Q: What is the target?

A: It is a helix-hairpin-helix DNA-binding motif class 1 domain-containing protein from Gammaproteobacteria, possibly just one domain of it.

Q: The target sequence is: MGLCENSQQRDKVRRTSTLEGIAGVGAKRRQMLLNHFGGLQGVKSASIDELMKLNGISKSLAETIHEALNF

The starting 92-residue minibinder is: SEAMQERVAGIVTRRVRAVKAAAKQGVADVQQGKAKAEDVIRETRRKIRRLKRRARRLQRRYRGDRKLVRFLAQTIQHLDAYLEDVKRVARQ

Where is the site?

A: Binder helices 1 and 3 meet the target's Ile22–Gly26 loop, nearby Arg29, and the stretch from Ser58 to Phe71. All structures and binding effects here are predictions, not experimental results. Each mutant is built on and compared with the reference, the best design so far.

Q: In helix 3, binder Lys67 hydrogen-bonds to the target backbone at Glu20, Ile22 and Val25. What does p.Lys67Tyr do?

A: It is predicted to diminish binding greatly, and no reliable pose emerges. Tyrosine probably cannot replace an ammonium group that reaches several carbonyls at once.

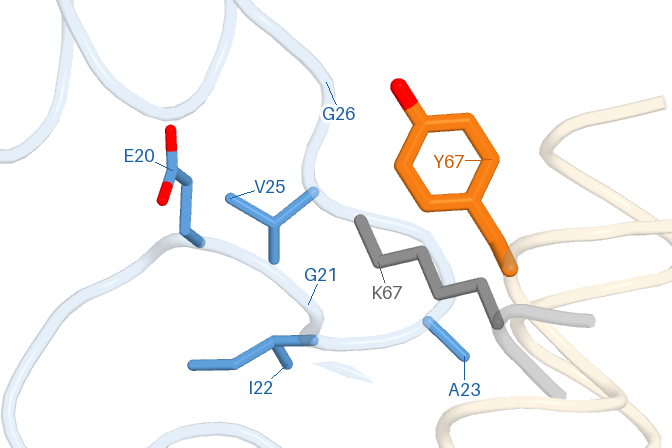
The p.Lys67Tyr swap, old side chain gray and new orange, with target Glu20, Ile22 and Val25 in blue. The close-ups each come from a single predicted structure, whose polar contacts are dashed; the text goes by what most predictions agree on, which may be fewer bonds.

Q: Binder Lys20, in helix 1, forms a salt bridge with target Glu67. What about p.Lys20Tyr?

A: The predicted effect is strongly negative. The binder's placement becomes uncertain, plausibly because the charge pair is gone.

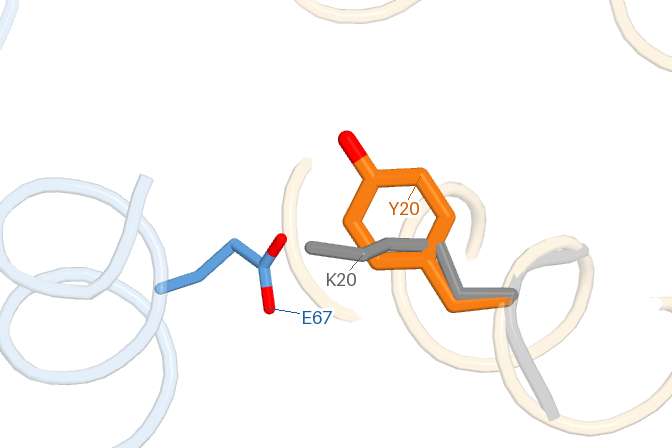
The p.Lys20Tyr swap overlaid on the reference pose, with target Glu67.

Q: And p.Ala9Leu, where helix 1 just grazes target Ala23 and Thr64?

A: Predicted binding diminishes sharply, with no dependable pose. There may be room for only a small side chain.

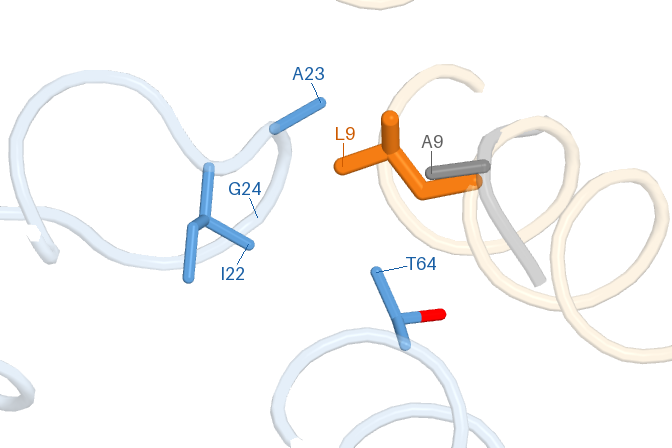
The p.Ala9Leu swap overlaid on the reference pose, with target Ala23 and Thr64.

Q: Binder Gln5, in helix 1, rests against target Ala23 and hydrogen-bonds to the Gly24 backbone. How does p.Gln5Thr fare?

A: It has a large negative predicted effect. No convincing pose remains; threonine is probably too short for that hydrogen bond.

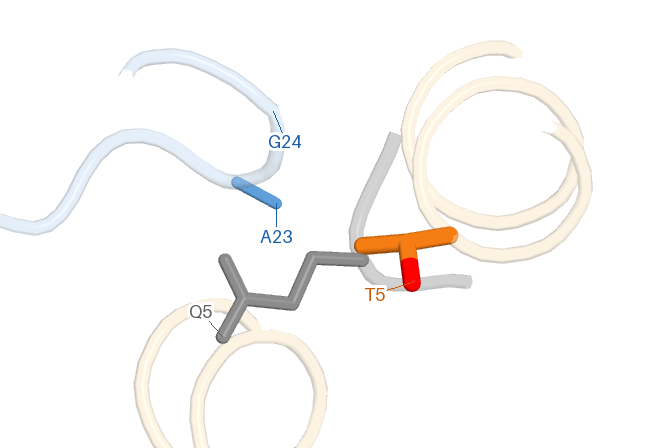
The p.Gln5Thr swap beside target Ala23 and Gly24.

Q: What of p.Lys36Pro, in a binder loop with no lasting target contact?

A: It is predicted to boost binding, and this mutant becomes the reference. Proline makes no lasting contact either, so the interface offers no explanation, though it may stiffen the loop.

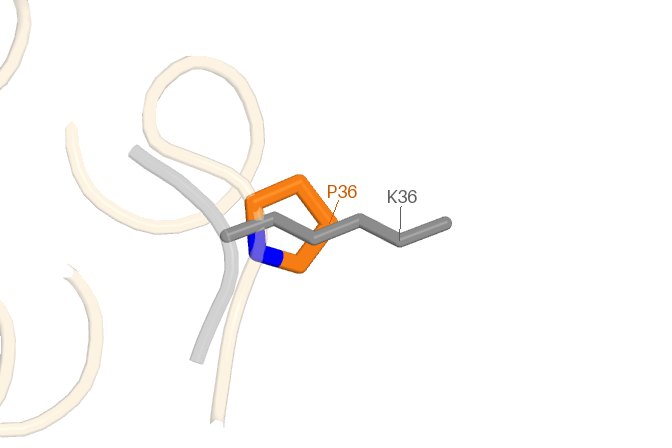
The p.Lys36Pro swap, with no target residue near enough to draw.

Q: Binder Phe71, in helix 3, lies against target Ile22, Ala23 and Ala68. What does p.Phe71Tyr do?

A: The predicted effect is negative. Tyrosine keeps those contacts and adds target Phe71, so contacts do not explain the decline; burying a hydroxyl may be costly.

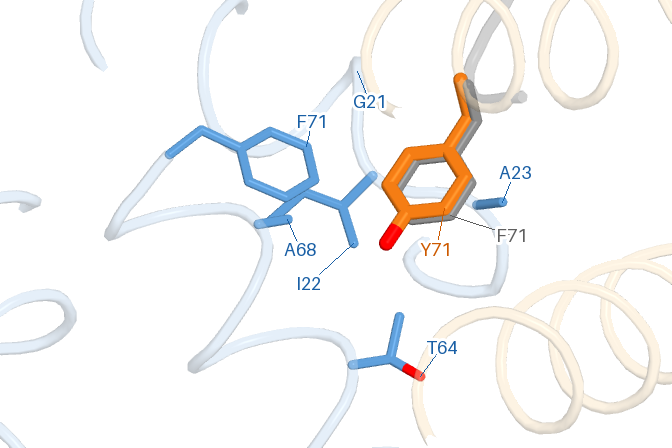
The p.Phe71Tyr swap among target Ile22, Ala23, Ala68 and Phe71.

Q: Suppose that swap comes with p.Arg54Tyr, at a helix 2 position lacking stable target contact?

A: Together they are predicted to boost binding, and both enter the reference. Binder Tyr71 again adds target Phe71, while binder Tyr54 has no regular partner. Since p.Phe71Tyr alone is unfavorable, p.Arg54Tyr appears responsible, for reasons the contacts do not reveal.

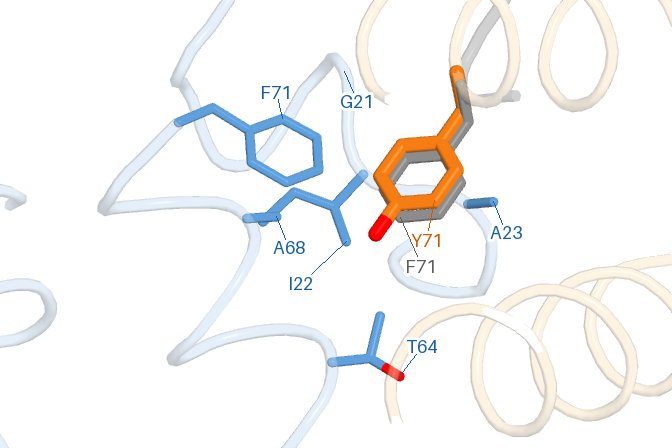
The p.Phe71Tyr swap in the double mutant, with target Ile22, Ala23, Ala68 and Phe71.

Q: Binder Glu6, in helix 1, pairs with target Arg29, hydrogen-bonds to Ser58 and touches Leu61. What about p.Glu6Ile?

A: Binding is predicted to diminish steeply. The pose is unresolved, probably because isoleucine can supply neither polar interaction.

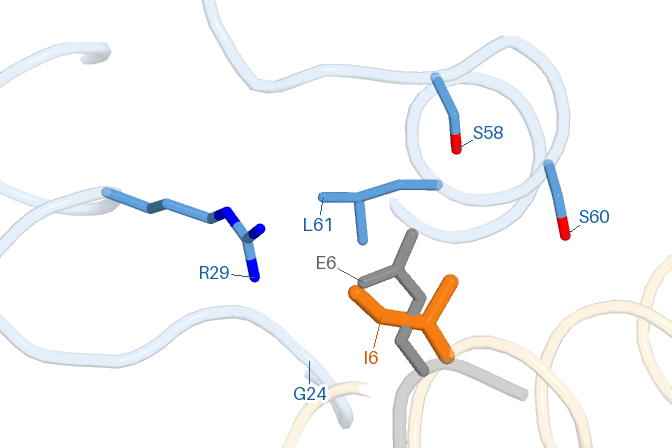
The p.Glu6Ile swap near target Arg29, Ser58 and Leu61.

Q: Binder Glu2, in helix 1, also pairs with target Arg29 and hydrogen-bonds to the Gly26 backbone. What if p.Glu2Asp accompanies p.Lys67Thr, at the loop-binding lysine?

A: The predicted effect is strongly negative. Binder Asp2 only brushes its partners, Thr67 touches target Gly21 without the backbone bonds, and binder Tyr71 loses target Ile22 and Ala68. Both replacements may be too short, but their shares cannot be separated.

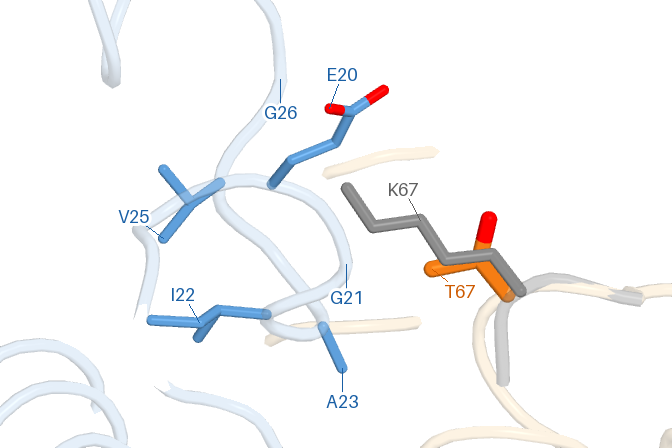
The p.Lys67Thr swap beside target Glu20, Gly21, Ile22 and Val25.

Q: Binder His78, in helix 3, leans on target Phe71. How does p.His78Leu fare?

A: Its predicted effect is positive, so it joins the reference. Leucine contacts target Val13 as well as Phe71, suggesting that this patch suits a nonpolar side chain. Target Phe71 also trades binder Tyr71 and Thr75 for Val16 and Leu79.

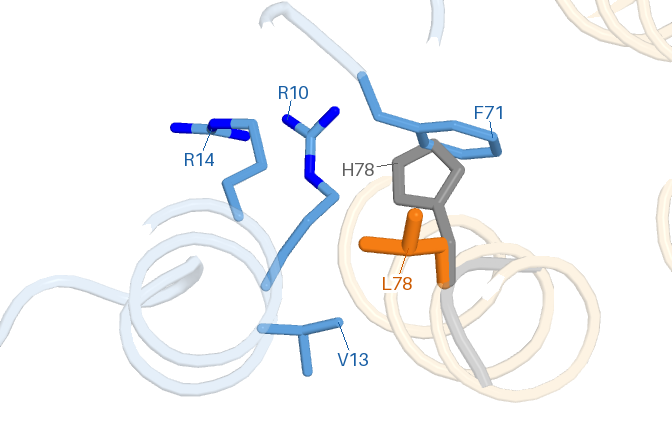
The p.His78Leu swap, old binder overlaid on the new pose, with target Val13 and Phe71.

Q: What about p.Glu6Asp, at that partner of target Arg29, with p.Tyr82Ala, where helix 3 skims target Arg10 and Phe71?

A: The pair is predicted to diminish binding greatly and yields no trustworthy pose. Aspartate keeps the charge but may lack the reach; losing the tyrosine ring could also matter.

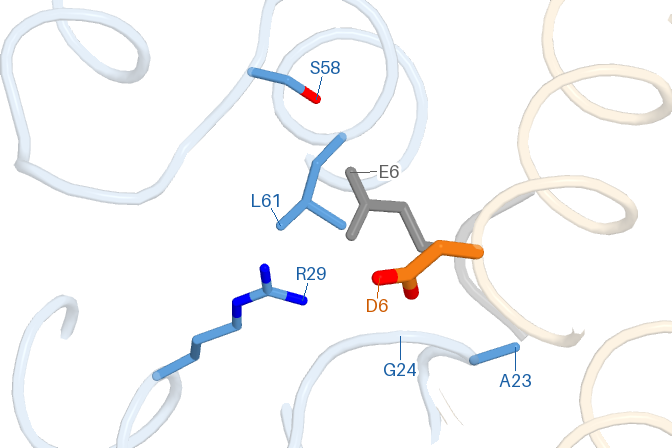
The p.Glu6Asp swap overlaid on the reference pose, with target Arg29, Ser58 and Leu61.

Q: Binder Leu68, in helix 3, hardly reaches target Ala23. What does p.Leu68Phe do?

A: A large negative effect is predicted. The ring settles against Ala23, but binder Gln5 and Lys67 lose their hydrogen bonds to target Gly24 and Ile22, respectively. The added bulk probably nudges the binder off the loop.

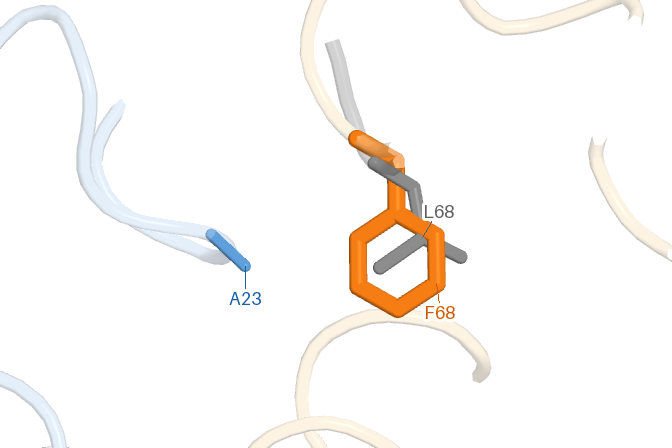
The p.Leu68Phe swap beside target Ala23.

Q: And p.Lys67Thr with p.Leu78Val, changing the residues that meet the target's loop backbone and its Val13–Phe71 patch?

A: Predicted binding diminishes markedly. Threonine touches target Gly21 and Ala23 without the hydrogen bonds, and valine keeps target Phe71 but loses Val13. Shorter reach at either position could contribute.

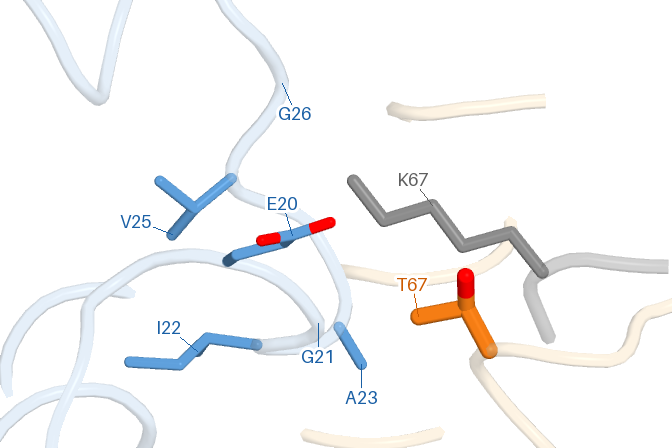
The p.Lys67Thr swap with target Gly21, Ile22 and Ala23.

Q: Binder Val16, in helix 1, contacts target Glu67 and Phe71, while binder Tyr71 covers target Ile22 and Ala23. What of p.Val16Gly with p.Tyr71Ser?

A: The predicted effect is severely negative, leaving the pose uncertain. Both swaps remove packing surface, and glycine may loosen the helix, but neither is tested alone.

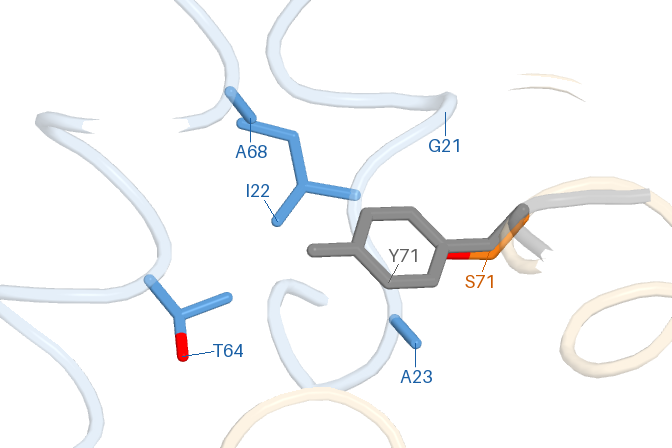
The p.Tyr71Ser swap overlaid on the reference pose, with target Ile22 and Ala23.

Q: How about p.Lys67Arg at the backbone-binding lysine, with p.Tyr82Phe at the tyrosine skimming target Arg10 and Phe71?

A: They are predicted to diminish binding greatly. Arginine bonds to target Glu20 and Val25 but no longer Ile22, and sits near the positive target Arg30. Binder Phe82 touches target Leu3 and Cys4. Poorer fit and charge repulsion are plausible causes, though arginine's role is not isolated.

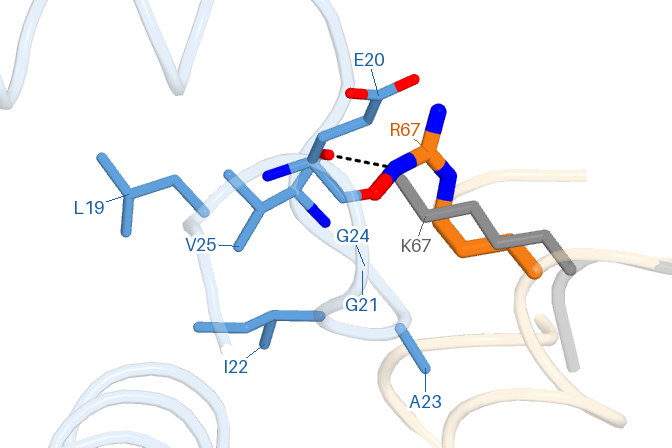
The p.Lys67Arg swap near target Glu20, Ile22 and Val25.

Q: Binder Tyr62, in helix 2, has no persistent target contact, and Gln74, in helix 3, hydrogen-bonds to target Ser17. What do p.Tyr62His and p.Gln74Asn do?

A: Predicted binding is essentially unchanged, and the reference stays. Histidine has no persistent contact either, while asparagine bonds to target Thr16 instead, perhaps an even trade.

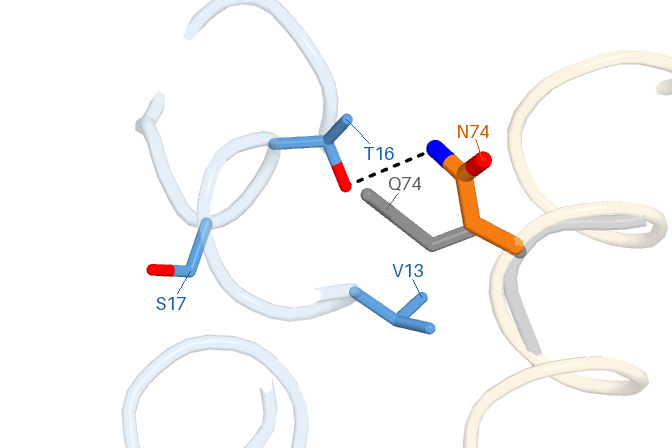
The p.Gln74Asn swap beside target Val13, Thr16 and Ser17.

Q: And p.Gln5Phe, at the glutamine meeting target Ala23 and the Gly24 backbone?

A: The predicted effect is strongly negative, with no credible pose. As with threonine, the likely problem is losing the amide's hydrogen bond.

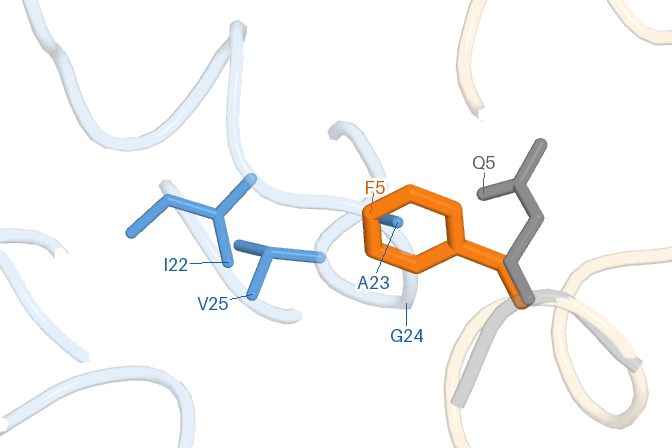
The p.Gln5Phe swap overlaid on the reference pose, with target Ala23 and Gly24.

Q: Which design is best overall?

A: The one carrying p.Lys36Pro, p.Arg54Tyr, p.Phe71Tyr and p.His78Leu, which together are predicted to boost binding greatly over the start. Its modelled interface is confident, and its sequence is: SEAMQERVAGIVTRRVRAVKAAAKQGVADVQQGKAPAEDVIRETRRKIRRLKRYARRLQRRYRGDRKLVRYLAQTIQLLDAYLEDVKRVARQ

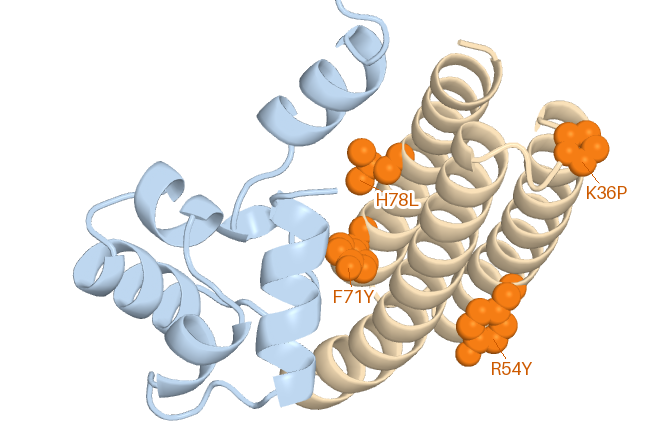
The final complex, target pale blue and binder pale orange, with changed side chains as orange spheres.

Q: What does this target want from a binder?

A: Around the target's loop, the predictions favor polar side chains with the reach to meet their partners: binder Lys67 and Gln5 for the backbone, and Glu2 and Glu6 for target Arg29. They also favor keeping positive binder Lys20 opposite target Glu67. In the final model, binder Thr13 hydrogen-bonds to target Thr64, and binder Arg14 and Asp85 pair with target Glu63 and Arg10, though no swap tests these.

For packing, they favor binder Leu78 against target Val13 and Phe71, supported by binder Val16 and Leu79, and an aromatic ring at binder position 71 over target Ile22 and Ala23. Outside the interface, binder Pro36 and Tyr54 appear helpful. The predictions disfavor extra bulk at binder positions 9 and 68, and replacing the polar residues that grip the loop.